The target was a bacterial cation transport regulator.

Target sequence: MPYASISELPDAVRDHVPKHAQEIYKEAFNSAWNEYADKDARRGDESREEAAHKVAWAAVKKQYRKGADGDWHAQSPSRKVRTAGRAP

Starting binder: GRLSRAERMRAIMREFIPDIRAIRRRAEERMKEDGSRESRRELKRELKDEAKILAYGYFDEPEDDASGGDDREDFEEMLEFFDSRIDRLLQ

Predicted starting complex, target first:
């Protein structure tokens, strides 16, 4: 089932990922979930959910990376955000 | 050098150590509030679901250009590792 708001995301995402990345996760998950609504693409609820989670993580990884503490931090090839967490 | 499957799997699990440490910190905080057996069973189940979702972040590549199917075995092995660690943590 798609997520209506970031407050409905799994704790694994909400507890480790900043709010802006959570929005990215939610939008990518919902888009993939809807795209996989066609049964020809996937079978079984676990396969559909798995694919949607993987797409969501891939979208987050475009702008964020996991730090040594397990938390995710914004990354930009041209600019670093000082208010975002930093990895060593 | 060349990497064996076992060496590759160890490298993957090392990347998840921070996630495990975060899960442990949450579990310890929750057990301080309610350490009953019933609460531990529910927490154990929740943490295993969290670990599965986090593991999808490591194996998030679709099989568009590579041997994506081989990642399934590594994923299942990682989940077994997480399950064992969570079970020990919440004994």
């Amino acid at each position: 089932m798609p997520y209506a708001s970031i407050s409905e995301l799994p704790d694994a995402v909400r507890d480790h990922v900043p709010k802006h990345a959570q929005e990215i996760y939610k939008e990518a998950f919902n888009s993939a979930w809807n795209e996989y609504a066609d049964k020809d693409a996937r079978r079984g609820d676990e396969s559909r959910e798995e694919a949607a989670h993987k797409v969501a993580w891939a979208a987050v990884k475009k702008q964020y990376r996991k730090g040594a503490d397990g938390d995710w931090h914004a990354q930009s090839p041209s600019r670093k955000v000082r208010t975002a967490g930093r990895a060593p | 050098g060349r990497l064996s499957r076992a060496e590759r799997m160890r490298a993957i699990m090392r990347e998840f150590i921070p996630d495990i440490r975060a899960i442990r910190r949450r579990a310890e905080e929750r057990m301080k509030e309610d350490g009953s057996r019933e609460s531990r069973r529910e927490l154990k189940r929740e943490l295993k679901d969290e670990a599965k979702i986090l593991a999808y972040g490591y194996f998030d590549e679709p099989e568009d250009d590579a041997s994506g199917g081989d990642d399934r075995e590594d994923f299942e092995e990682m989940l077994e590792f997480f399950d064992s660690r969570i079970d020990r943590l919440l004994q």

All structures and binding effects here were computed, not measured, and may be mistaken.

The first mutant, E50V/L54F, was a poorer predicted binder than the starting design. Binder E50 had sat uncomfortably near the target's acidic D11 and D15, and both it and L54 had rested against target A12. Valine removed the like charge, but the pair could not be placed reliably on the target, so the starting design remained the reference.

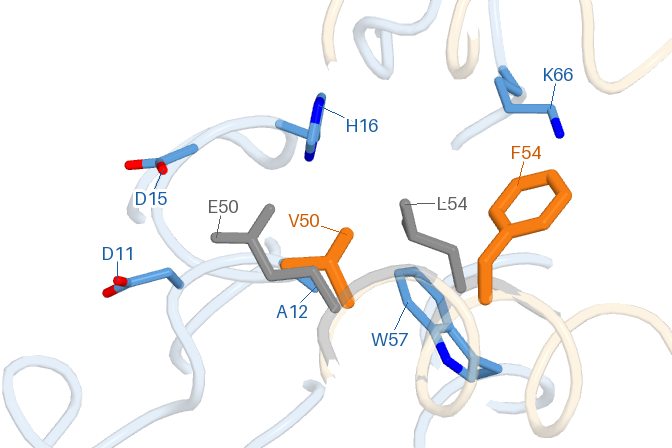
E50V/L54F laid onto the earlier pose near target D11, A12 and D15, with old side chains gray, new ones orange and target residues blue. The close-ups each come from a single predicted structure, whose polar contacts are dashed; a bond that most other predictions lack is treated as absent in the text.

With L54P/Y58W, predicted affinity fell sharply. Binder L54 had covered target A12, while Y58 had only grazed target K61. No dependable complex emerged. Proline lacks a backbone amide hydrogen and may have disrupted the second helix, though the tryptophan could also have contributed.

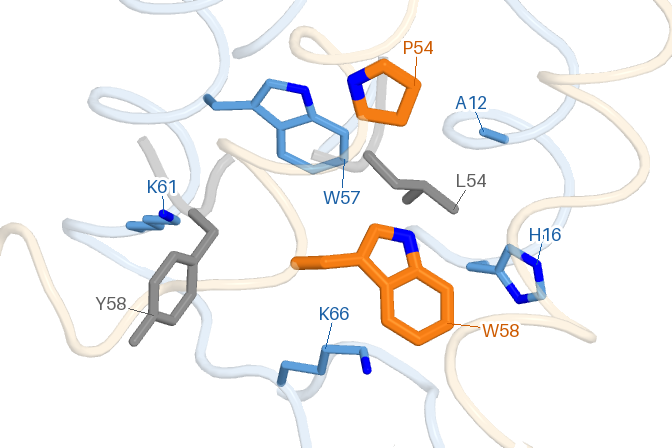
L54P/Y58W with target A12, H16, W57, K61 and K66.

R26Y/R72L was computed to be unfavorable. Binder R26 had formed salt bridges with target D11 and D15, whereas R72 had no lasting contact. The mutant's placement was uncertain, but losing a positive charge opposite that acidic patch seemed the likelier cause.

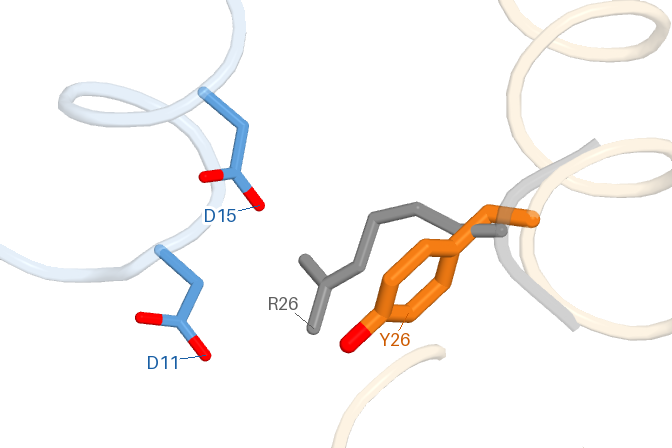
R26Y laid onto the earlier pose, beside target D11 and D15.

The modelled interaction got much weaker with P18Y/E50Y/I53S, and no clear binding mode remained. Binder P18 had touched target D69, E50 had lain against D11 and A12, and I53 had nestled among P10, A12 and H53. A small, polar serine probably filled that last site poorly, although the two tyrosines shared the suspicion.

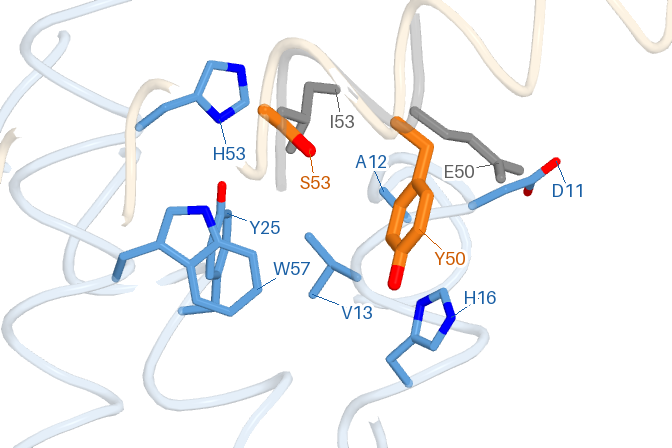
I53S and E50Y laid onto the earlier pose, near target D11, A12, H53 and W57.

S4T/R26K/S84R was predicted to bind better and became the reference. Binder K26 kept arginine's salt bridges to target D11 and D15, while positions 4 and 84 stayed out of steady contact. Elsewhere, binder D60 gained a hydrogen bond to the backbone of target A58. Lysine evidently sufficed at 26, but the gain could not be assigned to one replacement.

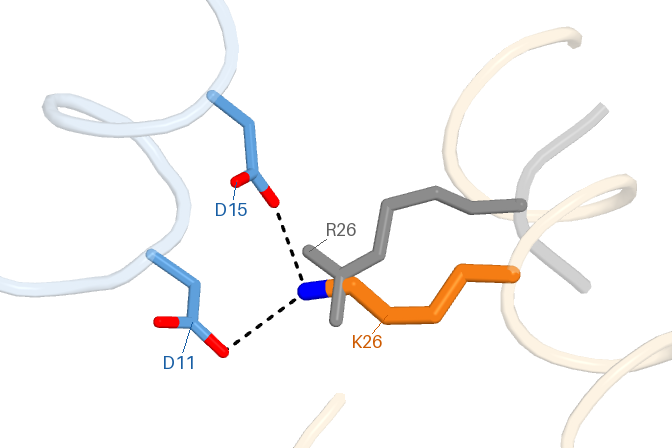
R26K facing target D11 and D15.

Predicted affinity rose greatly with Y56W/Y58Q, which was carried forward. Binder Y56 had lain across target E50, H53 and K54. The larger tryptophan also reached target W57, and its backbone hydrogen-bonded to K61. Q58 preserved the hydrogen bond that tyrosine had made to target K66.

The binder also shifted. Its E15 replaced D19 as the salt-bridge partner of target K66, F16 met target H16, and K52 paired with target E50, while K26 let go of D15. The broader aromatic surface was a plausible source of the gain, but neither replacement was tested alone.

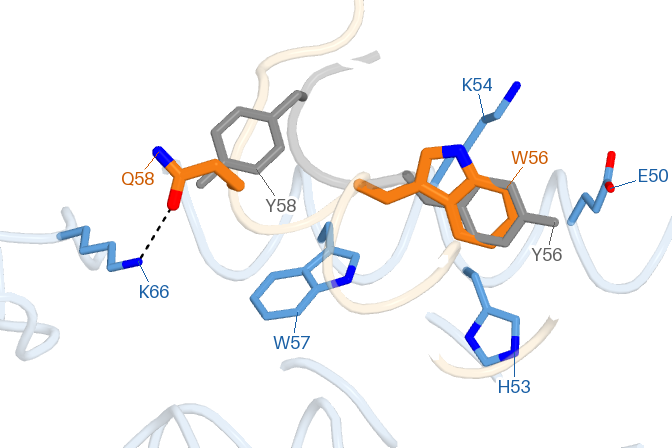
Y56W/Y58Q with target E50, H53, K54, W57 and K66.

E15V/I53T was a far poorer predicted binder and had no trustworthy placement. Valine could not maintain binder E15's salt bridge to target K66, and threonine offered less nonpolar surface than I53 had presented to target P10, A12 and H53. Either loss might have mattered.

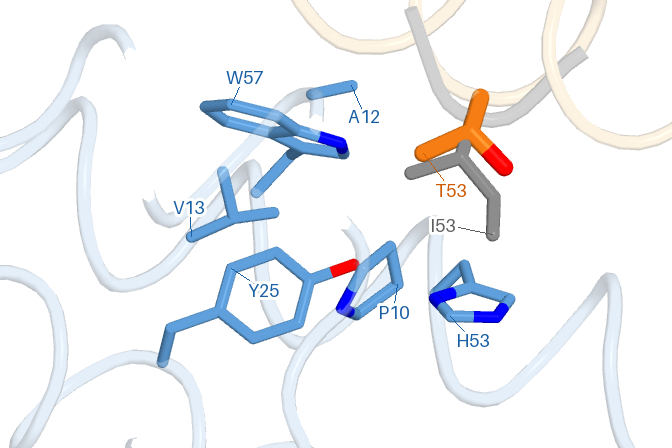
I53T among target P10, A12, V13, Y25, H53 and W57.

L54N/G57V/Q58V was also computed to be strongly unfavorable, leaving the binding mode unresolved. Binder L54 had contacted target A12 and H16, G57 had made a backbone hydrogen bond to K61, and Q58 had bonded to K66. The mutant made a nonpolar contact residue polar, removed a hydrogen-bonding side chain and added bulk where glycine may have allowed a close approach.

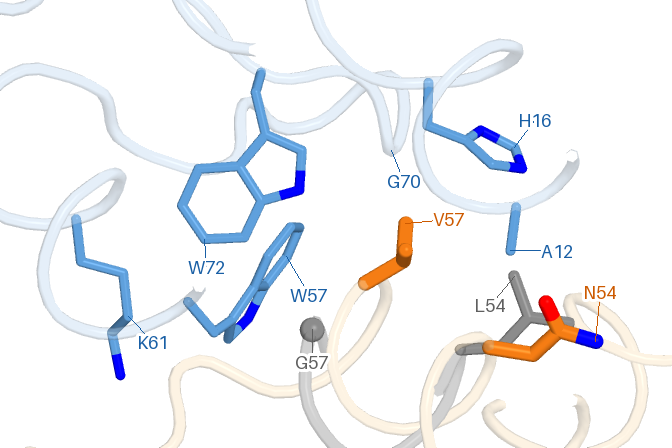
G57V and L54N near target A12, H16, W57 and K61.

For E50M/D60V, the modelled interaction became much weaker. Binder M50 leaned on target A12 and escaped the like charge of D11, but gave up glutamate's hydrogen bond to the A12 backbone. V60 exchanged a salt bridge with target K61 for a backbone bond and packing against K54, W57 and A58. The binder moved, losing its hold on target H16 through F16 and D19. The new nonpolar contacts apparently did not repay these losses.

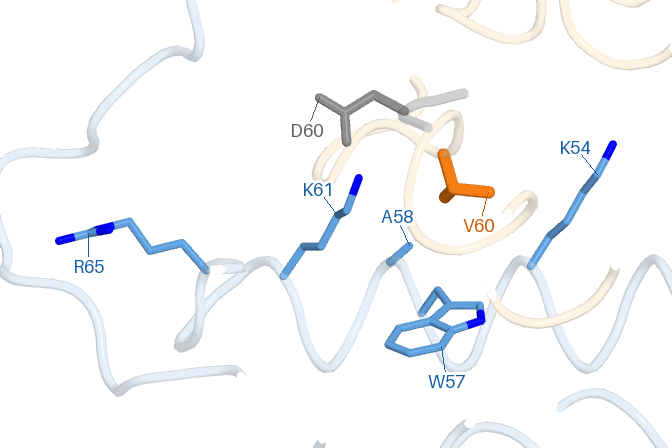
D60V with target K54, W57, A58, K61 and R65.

E50R/I53L/G57Y was predicted to bind much worse. Binder R50 had the right charge for target D11 and D15, yet hardly reached them and lost the bond to the A12 backbone. L53 kept isoleucine's partners. Y57 added contacts with target H16, V17, W57 and W72, while binder Q58 lost K66. Fitting in the ring may have strained its surroundings, though its effect was not isolated.

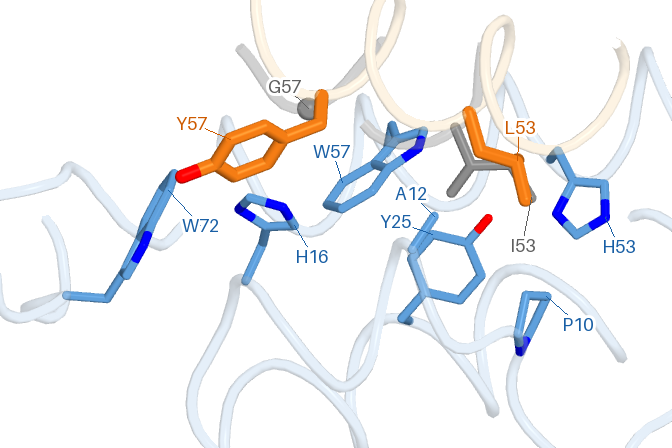
I53L and G57Y near target P10, A12, H16, H53, W57 and W72.

E15S/K52R was a better predicted binder and took over as the reference. Binder S15 held target K66 by a hydrogen bond in place of a salt bridge, and R52 dropped lysine's pairing with target E50. Binder I53 now packed against target W57 and binder E50 against D11, while F16 and L54 left target H16. Neither salt bridge was essential, then, and better seating of the second helix may have outweighed them.

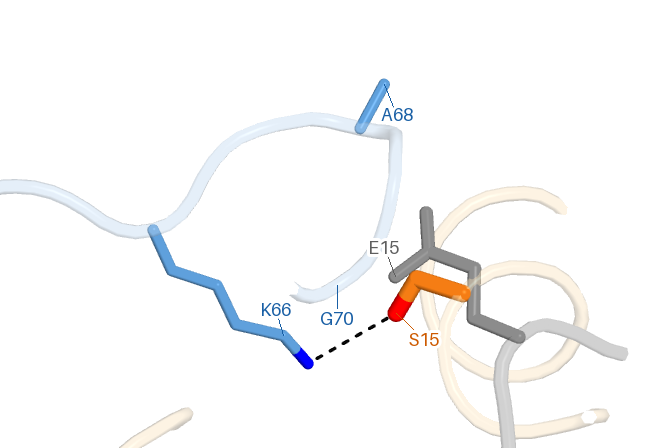
E15S beside target K66, A68 and G70.

Predicted affinity dropped with P18R/D19M. Binder P18 had been out of steady contact, and arginine reached target H16, the D15 backbone and D71, the last through a salt bridge. M19 touched target A12 but abandoned aspartate's hydrogen bond to H16. Binder I53 also lost target W57 and L54 lost A12, suggesting that gains along the first helix came at the second's expense.

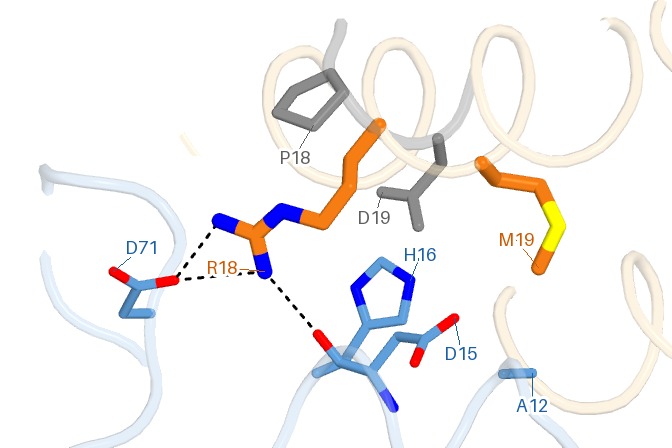
P18R/D19M with target A12, D15, H16 and D71.

R2H/A22E/L54W was computed to be highly unfavorable. Binder positions 2 and 22 had no persistent contacts before or after. W54 lay against target H16 rather than leucine's partner A12, and binder I53 parted from target W57. Tryptophan may have been too large here, although E22 also added negative charge to a binder facing an acidic patch.

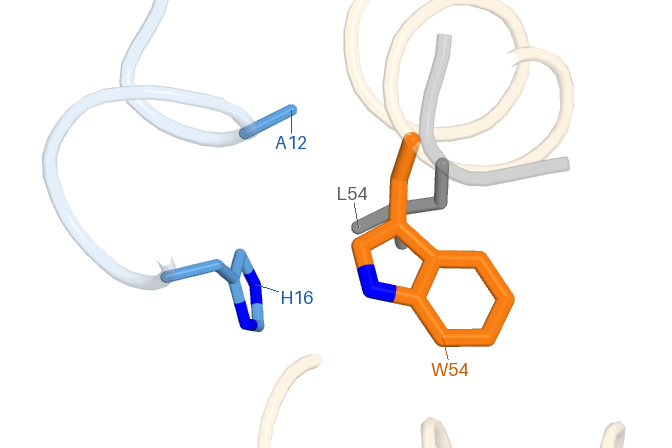
L54W beside target A12 and H16.

The modelled interaction weakened with E50D/D60S. In the reference, binder E50 had packed on target P10 and D11 and hydrogen-bonded to the backbone of D11 and A12. The shorter aspartate touched A12 but lost those bonds while staying near D11's charge, so reach probably mattered. S60 traded the salt bridge to target K61 for a backbone bond and contact with K54. The binder shifted, and its D19 and Q58 lost their hydrogen bonds.

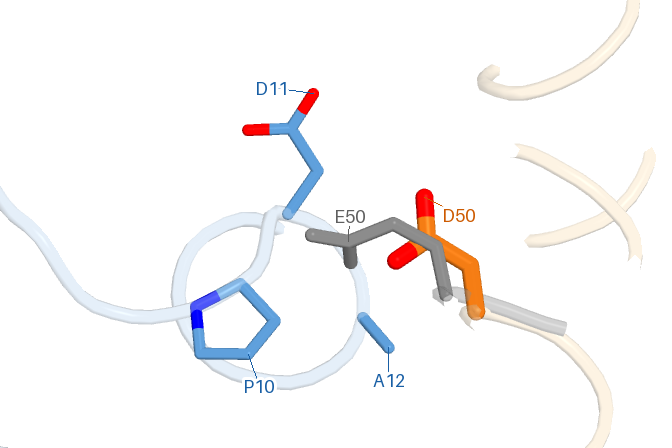
E50D with target P10, D11 and A12.

D19Y/K26N/Q58W was predicted to bind far worse. Binder Y19 still touched target H16, but hydrogen-bonded to the G70 backbone instead. Neutral N26 merely brushed target D11, where lysine had made a salt bridge. W58 rested on target K66 and bonded to it through the backbone. The lost charge pair echoed R26Y, though any of these replacements could have been responsible.

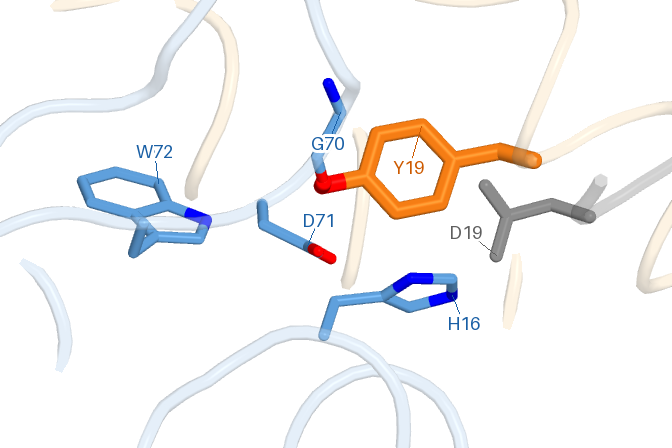
D19Y near target H16, G70, D71 and W72.

With R8Q/A11E, predicted affinity fell steeply, although neither binder position had a steady target contact before or after. Binder E50, W56 and Q58 lost hydrogen bonds to target D11, K61 and K66, respectively, while D19 paired with K66 and D64 with R43. The contacts did not explain how the replacements caused this.

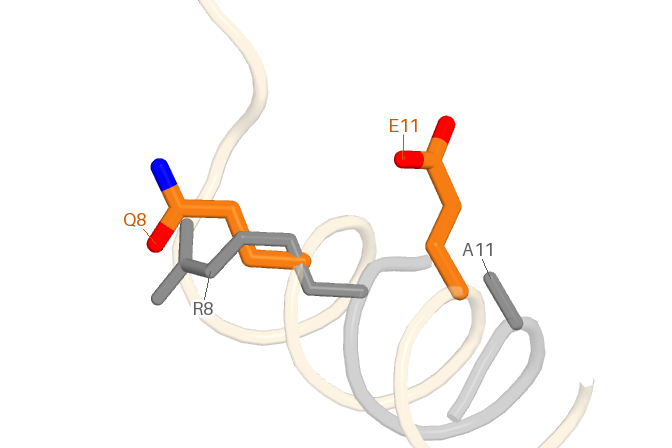
A11E and R8Q, with no target residue close enough to draw.

D19G/E61F was a much poorer predicted binder. Binder D19 had hydrogen-bonded to target H16 and E61 had lain against target K54, and neither new residue kept a contact. Binder E50 also lost its grip on target D11. Glycine may additionally have loosened the first helix.

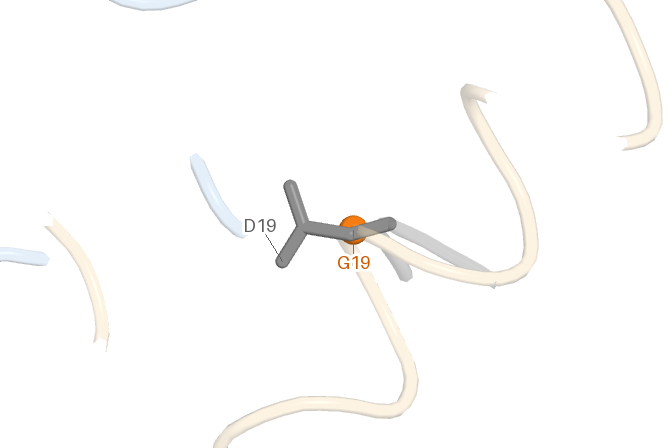
D19G, with the old binder laid onto the new pose and no target residue close enough to draw.

The modelled interaction got far weaker with I53F/D60E. Binder F53 kept isoleucine's partners and extended to target V13 and Y25, but E60 lost the salt bridge to target K61. Binder E50 came off target D11, and G57 lost its backbone bond to K61. The ring may have propped the helix away, or the longer acid may simply have missed its partner.

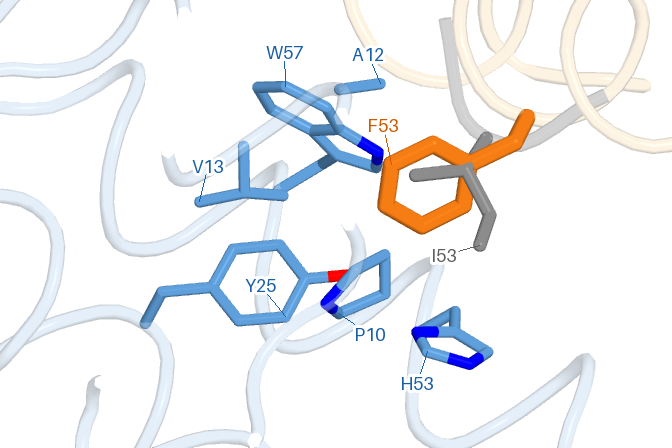
I53F among target P10, A12, V13, Y25, H53 and W57.

The best design overall was the reference reached with E15S/K52R, which also carried S4T/R26K/S84R and Y56W/Y58Q. It was predicted to bind far better than the start, with a confidently modelled interface.

Final binder: GRLTRAERMRAIMRSFIPDIRAIRRKAEERMKEDGSRESRRELKRELKDEARILAWGQFDEPEDDASGGDDREDFEEMLEFFDRRIDRLLQ

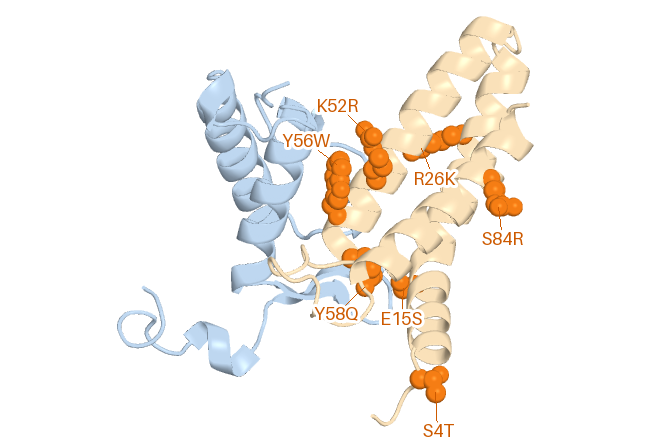
The final complex, with the target pale blue, the binder pale orange and side chains differing from the start as orange spheres.

The predictions favored a snugly seated second helix. That meant isoleucine at binder position 53 against target P10, A12, H53 and W57, leucine at 54 over A12, and tryptophan at 56 across E50, H53 and K54. Glycine at 57 probably left room for the backbone around it to bond to target K61.

Around this core, they favored polar side chains of the right length and charge: lysine at binder 26 for target D11, aspartate at 60 for K61, aspartate at 19 for H16, and serine at 15 and glutamine at 58 for K66. Glutamate at binder 50 reached the backbone of target D11 and A12, and every mutant replacing it fared worse despite the like charge nearby.

Since replacements always came in groups, these preferences remained inferences. Mutants were disfavored when they put polar residues or large rings at binder 53 or 54, any side chain at 57, or a neutral residue at 26. Added contacts were no guarantee of higher predicted affinity, especially when existing hydrogen bonds and salt bridges were lost.